# A minibinder on the loops of flavodoxin YqcA

The surface this binder covers is a cluster of loops, rich in glycine, threonine and tyrosine, bordered by a helix and several acidic side chains. It belongs to flavodoxin YqcA from Gammaproteobacteria. The 69-residue binder meets it with two helices and a C-terminal loop.

Target sequence: MAQIGIFVGTVYGNALLVAEEAENILKDRGHEVKVFEDATLESWLDYREQTVLVVTSTTGQGQLPDSIVPLYAALREKGGYQPALRYGVIALGDSSYPNFCAGGHLFDALLQEIGAKRLGDVLDVDAVEHPEPEVISCPWVEAWADLVDAQ

Starting binder: SIREARRRRARAGMLRMLEYFARKYERIVREYKEGKISEEEYREKMEKLKRRVRRHKERFARNPENVYQ

Co-folded model of the target and the binder:
């Protein structure tokens, strides 16, 4: 039984749809789960000794979407060291653009820098290959949930 | 074309998001009709949903050429 925060960065809503399916899977495992679409540092810090899943898309310029940029910036500037945080990342992208999945990998790099422990690998989801990203993300979340349970 | 394929994927994502919000709307209406939530809770949930929908539509409109998943 874990407390899990899912933090979403999206432009189209695909990251939100992926996050909602992840929420369902994790709740069915008996976890307490909340999805944050426009999260603040305060909301993140409630989970700094818990478990977080970051689900974010990438802009065409290789940046994070507007909805999650404020959280990223606040974590970088004021978040502090978070060695008790466990996390995963689902990185959405589109291989027809340069900087494929760079948004999610930017977030992963920040979380590594502040001492958090990644459970498993970053999942890269290509819109070119998977127009319905949940088809690939749901099996990944099942496997990731096993890693969460083993903590 | 590459641009055309990108626009098609963006449109498809937007439509899937709108379908998602339509299902949320229908659930709120059903819960109210079934007496599971009060008129005040219904109004609050509907106002919250309308703000979410507006916010997502505005994000999509601002970045039509740089927008992807």
């Amino acid at each position: 039984m874990a407390q899990i925060g899912i933090f979403v960065g999206t432009v189209y809503g695909n990251a939100l749809l992926v996050a909602e399916e992840a929420e369902n899977i994790l709740k069915d495992r008996g976890h307490e789960v909340k999805v944050f679409e426009d999260a603040t540092l305060e909301s993140w810090l409630d989970y700094r000794e818990q478990t977080v899943l970051v689900v974010t898309s990438t802009t065409g310029q290789g940046q994070l979407p507007d909805s999650i940029v404020p959280l990223y910036a606040a974590l970088r500037e004021k978040g502090g060291y978070q060695p008790a945080l466990r996390y995963g990342v689902i990185a959405l992208g589109d291989s027809s653009y340069p900087n494929f999945c760079a948004g999610g990998h930017l977030f992963d790099a920040l979380l590594q820098e502040i001492g958090a422990k990644r459970l498993g690998d970053v999942l890269d989801v290509d819109a070119v290959e998977h127009p319905e990203p949940e088809v690939i993300s749901c099996p990944w979340v099942e496997a990731w949930a096993d890693l969460v349970d083993a903590q | 074309s590459i641009r055309e394929a990108r626009r098609r994927r963006a449109r498809a994502g937007m439509l899937r998001m709108l379908e998602y919000f339509a299902r949320k709307y229908e659930r709120i209406v059903r819960e109210y009709k079934e007496g599971k939530i009060s008129e005040e809770e219904y109004r609050e949930k509907m106002e919250k949903l309308k703000r979410r929908v507006r916010r997502h539509k505005e994000r999509f409109a601002r970045n039509p050429e740089n927008v992807y998943q």

Every structure and binding effect here comes from computation, not experiment. Each variant is built on the best design so far, the incumbent, and compared with it.

## The binder's tail and first helix

Q: Binder Tyr68, in the tail, rests against target Tyr12, Thr58, Thr59, Gly60 and Tyr97. What does Tyr68Leu do?

A: By the model, the variant is about as likely to bind, so the start remains the incumbent. Leucine only grazes the site, suggesting that the ring's contacts contribute little.

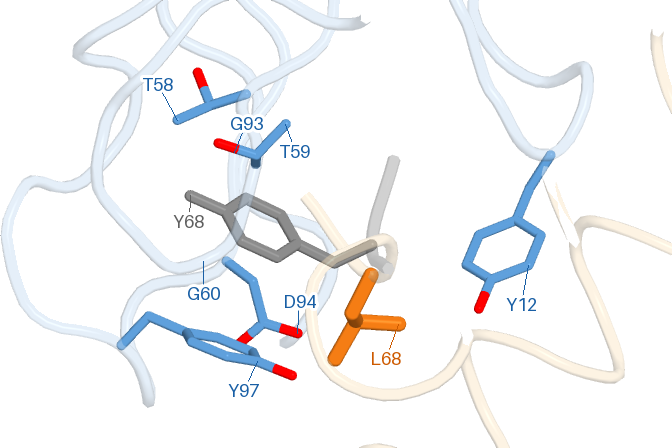
Tyr68Leu, with the old side chain gray, the new one orange, and target residues including Tyr12, Thr58 and Tyr97 blue. The close-ups each come from a single predicted structure, whose polar contacts are dashed; the text goes by what most predictions agree on, which may be fewer bonds.

Q: Binder Ile2, opening the first helix, just brushes target Ser96. How does Ile2Val fare?

A: The predicted chance of binding holds level, and isoleucine stays. Valine makes the same glancing contact.

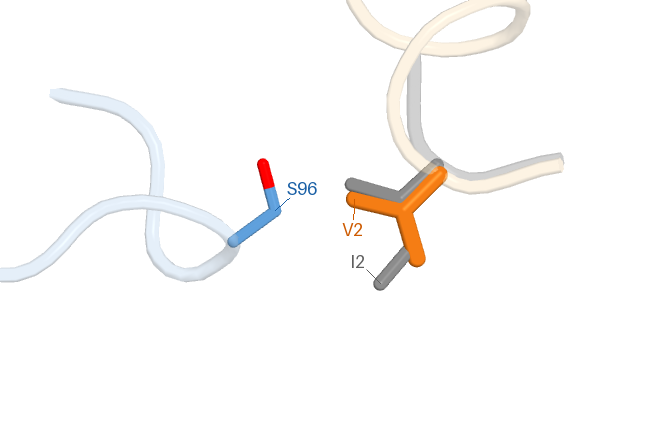
Ile2Val beside target Ser96.

Q: Binder Tyr68 also hydrogen-bonds to target Tyr12 through its own backbone. What about Tyr68Gln?

A: This variant is more likely to bind, by the model, and becomes the incumbent. Glutamine pairs backbones with target Thr58 and hydrogen-bonds to the main chain of Thr59, Asp94, Pro98, Asn99 and Cys101. Binder Val67 and Gln69 gain hydrogen bonds too. An amide, both donor and acceptor, probably satisfies loop backbone groups as neither tyrosine nor leucine can.

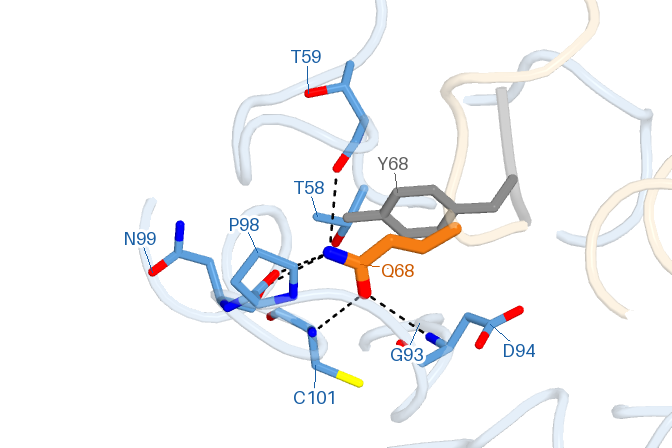
Tyr68Gln among target Thr58, Asp94, Asn99 and Cys101.

Q: In the first helix, binder Arg16 hydrogen-bonds to target Asn14, touches Leu17 and Glu132, and forms a salt bridge with Glu134. What follows from Arg16Lys?

A: The model finds binding about equally likely, and arginine remains. Lysine retains target Leu17 and the salt bridge, which may be enough.

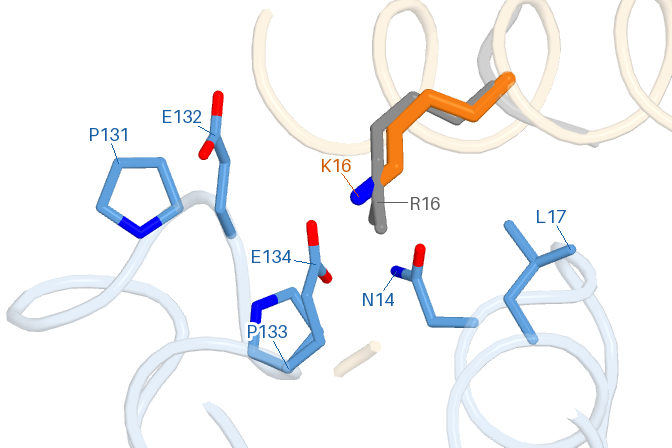
Arg16Lys near target Asn14, Leu17 and Glu134.

Q: A turn along, binder Tyr20 lies on target Leu16, Leu17 and Glu20, hydrogen-bonding to the last. What does Tyr20Trp change?

A: Little, in the computed likelihood of binding, so tyrosine stays. Tryptophan still covers target Leu17 and Glu20 without the hydrogen bond, so aromatic packing may suffice.

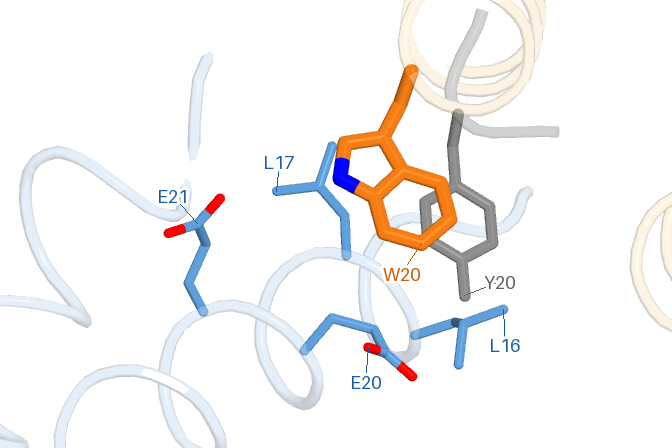
Tyr20Trp against target Leu16, Leu17 and Glu20.

## Both helices and the target's glycine-bearing loops

Q: Binder Met17, in the first helix, touches target Gly13. Binder Arg59, in the second, pairs with target Asp38 and touches Ser67. How does Met17Val + Arg59Ala compare?

A: It is far more likely to bind, by the model, and both mutations carry forward. Valine sits on target Gly13 and Asn14, alanine meets Val11, and binder His56 gains a hydrogen bond to the backbone of target Val11. Shorter side chains may let the helices settle closer, though neither mutation can be credited alone.

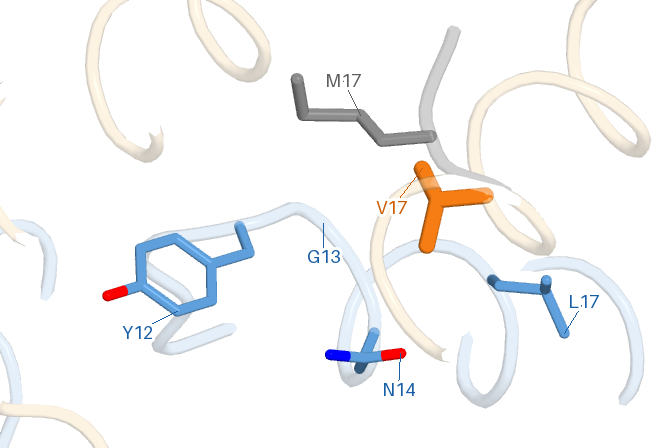
Met17Val beside target Tyr12, Gly13 and Asn14.

Q: Binder Tyr20 contacts target Leu17 and Glu20, while the tail's Asn66 pairs backbones with target Gly60. What about Tyr20Lys + Asn66Glu?

A: Binding becomes less likely in the model, and the pair is dropped. Lysine reaches target Glu134 but leaves Glu20, while glutamate keeps the backbone bond. The lost ring, or added negative charge near an acidic target, could be responsible.

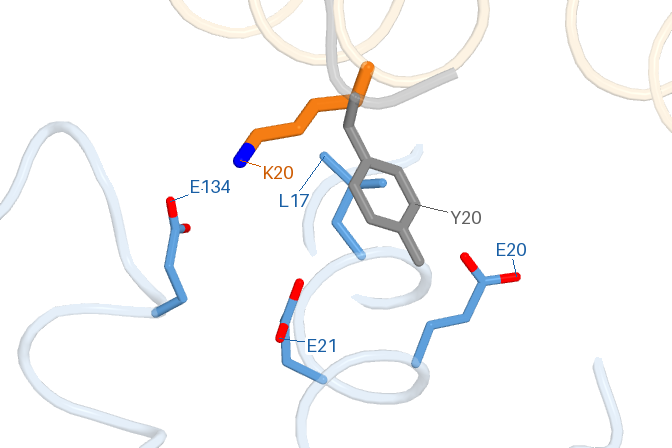
Tyr20Lys near target Leu17, Glu20 and Glu134.

Q: Take binder Asn66 alone, with its link to target Gly60. What does Asn66His do?

A: The modelled prospect of binding is much the same, and the incumbent stands. The link persists, presumably because it needs no particular side chain.

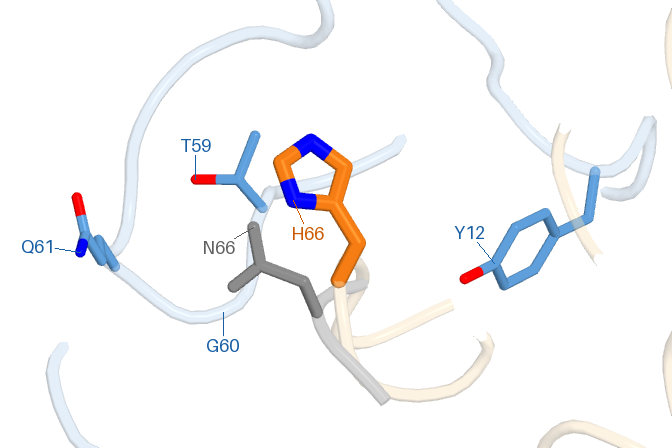
Asn66His beside target Thr59, Gly60 and Gln61.

Q: Binder Gln68 hydrogen-bonds to the target loops around Thr58 and Asp94. How does Gln68Tyr fare in the present background?

A: The model rates it less likely to bind, so glutamine stays. Tyrosine leans on target Thr58 and Tyr97 without those bonds, and binder Gln69 loses its bonds to target Gly93 and Val125. The polar network again appears to matter.

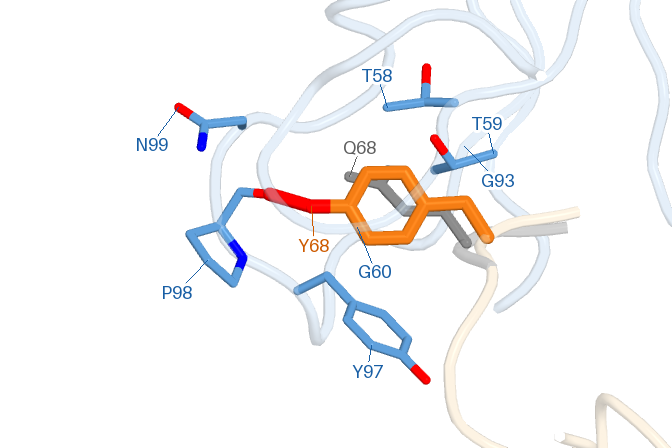
Gln68Tyr among target Thr58, Gly93 and Tyr97.

Q: Binder Arg6, in the first helix, hydrogen-bonds to target Ser96 and touches Tyr97. Binder Ala59 meets target Val11. What follows from Arg6Pro + Ala59Gly?

A: Binding is predicted to be far less likely, and neither is kept. Proline retains only target Tyr97, and glycine scarcely reaches Val11 and Tyr12. Both residues also tend to destabilize helices, so either could contribute.

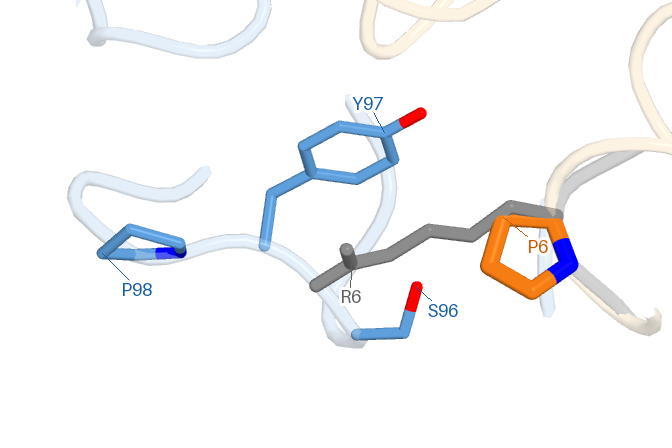
Arg6Pro beside target Ser96, Tyr97 and Pro98.

Q: Binder Val17 nestles against target Gly13 and Asn14. What happens with Val17Thr?

A: By the model, the variant is less likely to bind, and valine remains. Threonine keeps target Gly13 and hydrogen-bonds to Asn14. Since the shapes are similar, that bond may not repay the cost of taking a hydroxyl out of water.

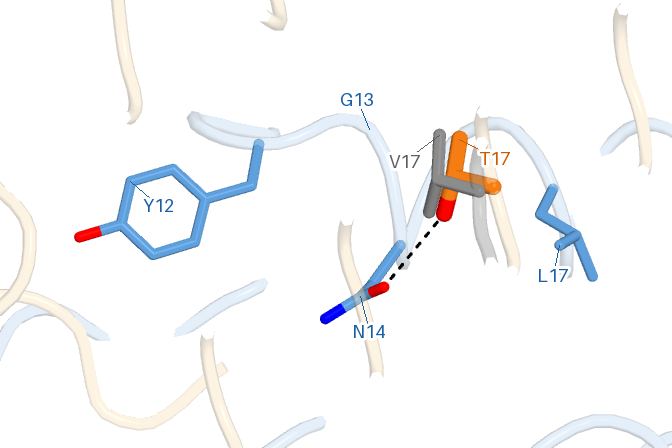
Val17Thr against target Gly13 and Asn14.

## The acidic rim and outer loop contacts

Q: Binder Lys24, in the first helix, forms a salt bridge with target Glu20. How does Lys24Leu compare?

A: It is about as likely to bind in the model, and is not adopted. Leucine hardly meets target Glu20, so the bridge seems dispensable, as exposed ion pairs often are.

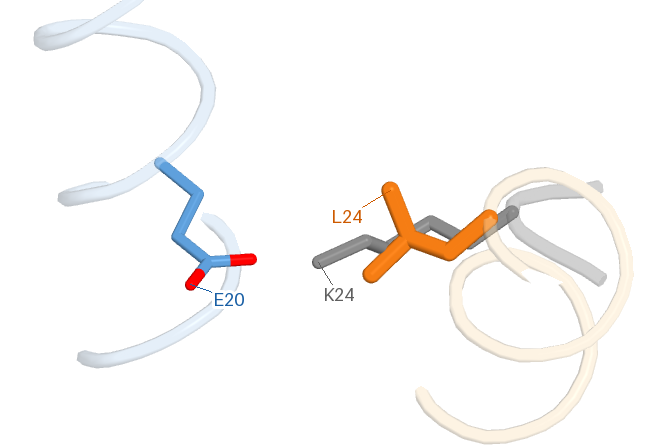
Lys24Leu near target Glu20.

Q: Binder Arg16 now touches target Glu132, the second helix's Phe60 rests on target Tyr12, and the backbone of binder Glu65 bonds to target Tyr97. What about Arg16Glu + Phe60Tyr + Glu65Ala?

A: The computed chance of binding falls sharply, and the incumbent holds. Binder positions 60 and 65 keep their contacts, but Glu16 lies close to target Glu132 and Glu134. Repulsion is a plausible cause, although it is not tested separately.

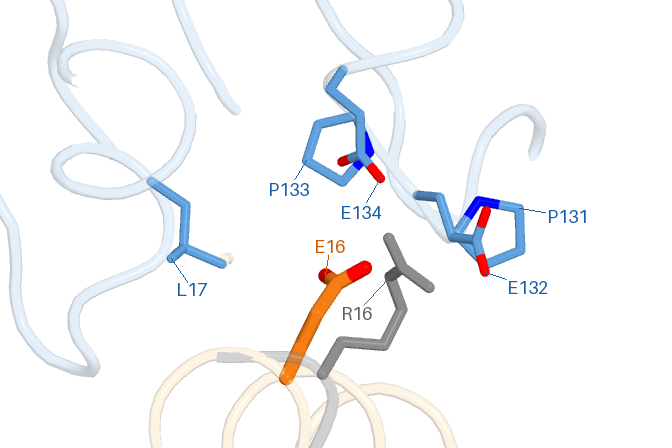
Arg16Glu near target Leu17, Glu132 and Glu134.

Q: Binder Arg6 hydrogen-bonds to both the side chain and backbone of target Ser96. What does Arg6Leu do?

A: It leaves the design less likely to bind, by the model, so arginine stays. Leucine touches only target Tyr97. Because leucine suits helices, the missing hydrogen bonds are the probable cost.

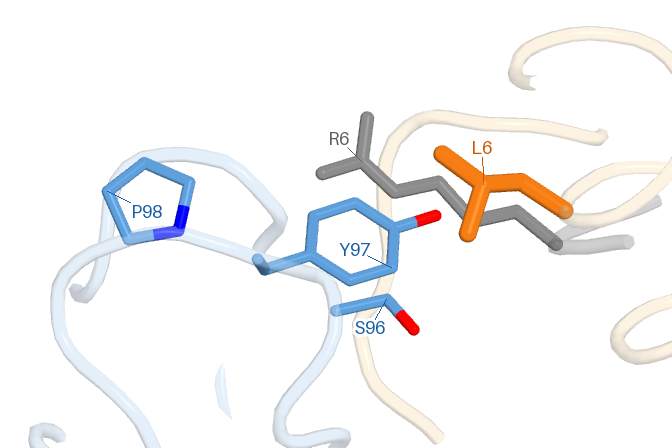
Arg6Leu beside target Ser96 and Tyr97.

Q: Binder Asn66 still holds target Gly60 by its main chain. And with Asn66Ser?

A: The model sees binding as no more or less likely, and asparagine remains. Serine, like histidine, preserves the backbone bond.

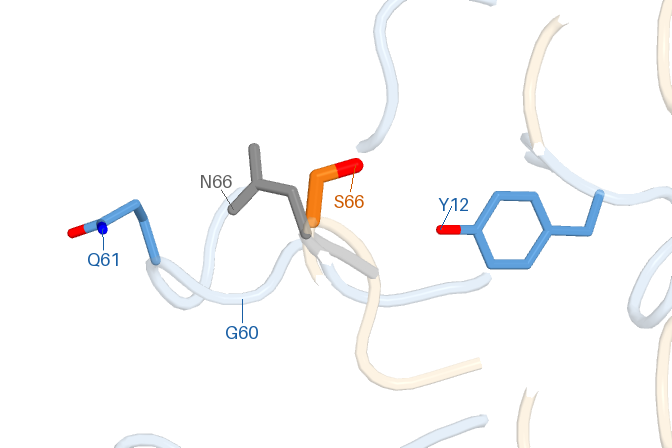
Asn66Ser near target Tyr12, Gly60 and Gln61.

Q: In the second helix, binder Arg52 touches target Leu16 and forms salt bridges with Glu20 and Glu37. How does Arg52Gln fare?

A: Binding is more likely, by the model, making this the incumbent. Glutamine keeps target Leu16 and hydrogen-bonds to Glu37, while binder Ala59 gains contact with target Tyr12. The helix may seat better, but the contacts do not clearly explain why giving up salt bridges helps.

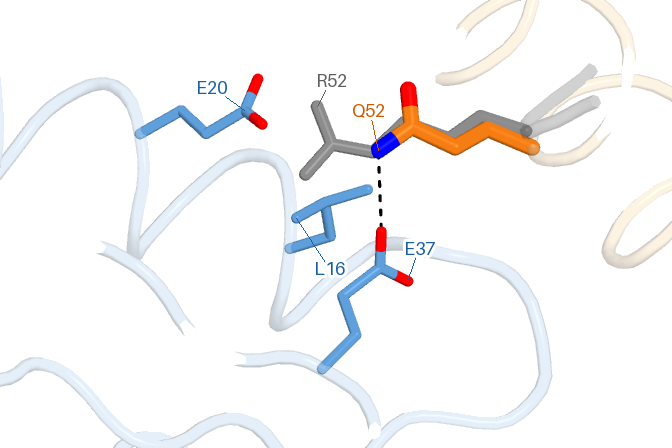
Arg52Gln among target Leu16, Glu20 and Glu37.

## Around target Tyr12 and Thr58

Q: Binder Val17 continues to cover target Gly13 and Asn14. What follows from Val17His?

A: The variant is predicted to be far less likely to bind and is set aside. Histidine touches target Tyr12 and bonds to the Gly13 backbone, but binder His56 loses its bond to target Val11, and binder Ala59 leaves target Tyr12. The ring may wedge the second helix away.

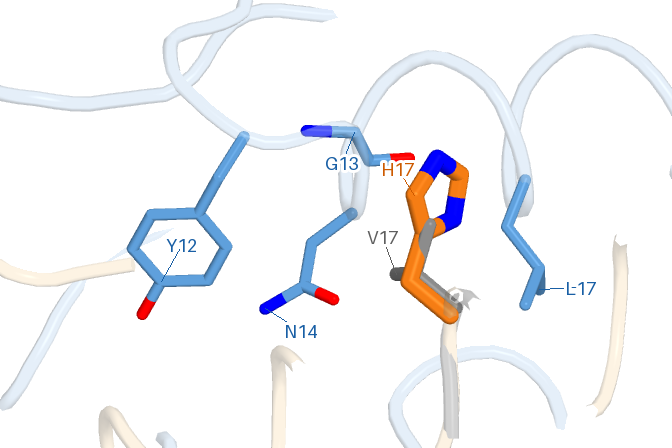
Val17His against target Tyr12, Gly13 and Asn14.

Q: Binder Arg6 bonds to target Ser96, binder Gln68 to target loop backbones, and binder Gln69 to target Asn14, Gly93 and Val125. What about Arg6Val + Gln68Met + Gln69Leu?

A: The model makes binding far less likely, and none carries forward. Valine touches target Tyr97, methionine lies on Thr58 and Thr59, and leucine only skims the surface. These nonpolar side chains probably cannot replace the lost hydrogen bonds, though each one's share is unknown.

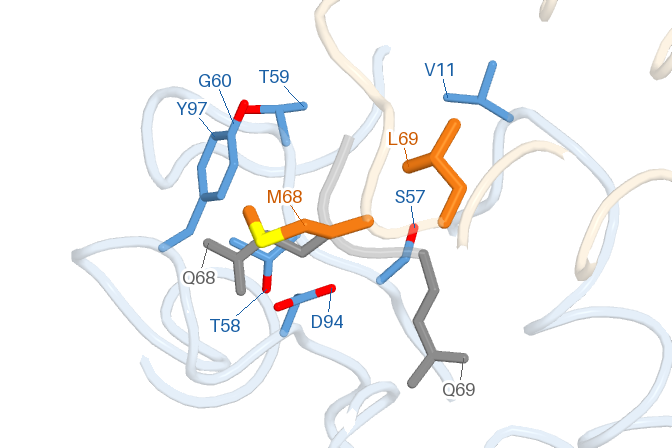
Gln68Met and Gln69Leu near target Ser57, Thr58 and Thr59.

Q: Binder Met14, in the first helix, and Asn63, in the tail, have no stable target contact, while binder Phe21 touches target Leu16. How does Met14Phe + Phe21Gln + Asn63Gly compare?

A: It is more likely to bind, by the model, and all three are kept. Phenylalanine meets target Tyr12, glutamine only grazes Leu16, and glycine brushes Tyr12. The new aromatic contact may help, but the mutations are judged only together.

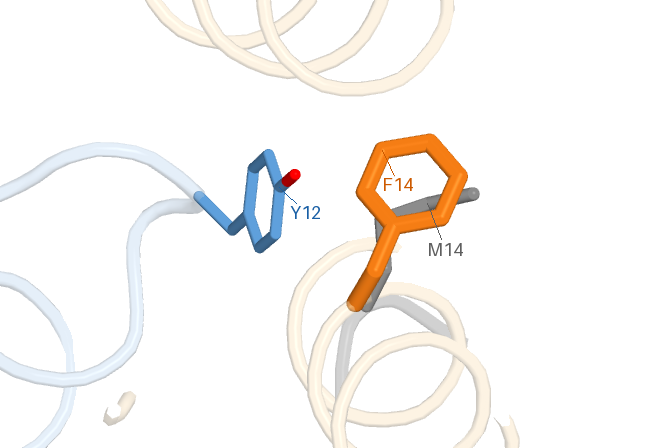
Met14Phe beside target Tyr12.

## The whole interface

That variant is the best overall and, by the model, far more likely to bind than the start. It carries Met14Phe + Met17Val + Phe21Gln + Arg52Gln + Arg59Ala + Asn63Gly + Tyr68Gln.

Final binder: SIREARRRRARAGFLRVLEYQARKYERIVREYKEGKISEEEYREKMEKLKRQVRRHKEAFARGPENVQQ

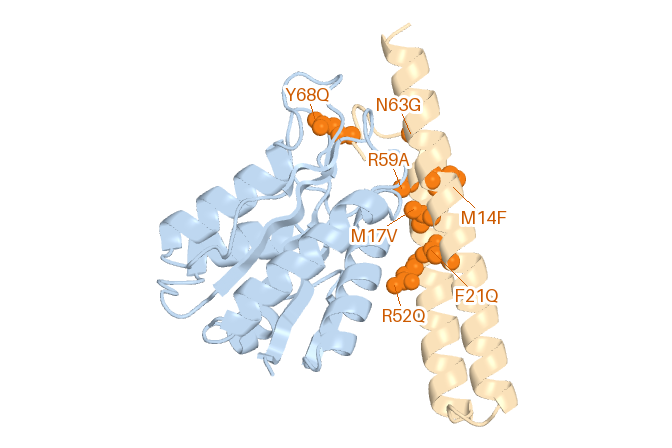
The final complex, with the target pale blue, the binder pale orange, and side chains that differ from the start as orange spheres.

The predictions favor hydrogen bonds into the target's loops, from glutamine at binder position 68 and arginine at 6. They also favor compact, nonpolar valine at 17, over target Gly13, and glutamine rather than arginine at 52. Single mutations support each of these. Binder Ala59 and Phe14, flanking target Tyr12, are favored only within combinations, and an aromatic ring at binder position 20 is a tentative preference. Binder positions 2, 24 and 66 tolerate the single mutations tried.

The predictions discourage tyrosine at binder position 68, threonine or histidine at 17, and nonpolar replacements for Arg6. Less certainly, they discourage nonpolar residues at the tail's tip, proline or glycine within the helices, and negative charge facing target Glu132 and Glu134.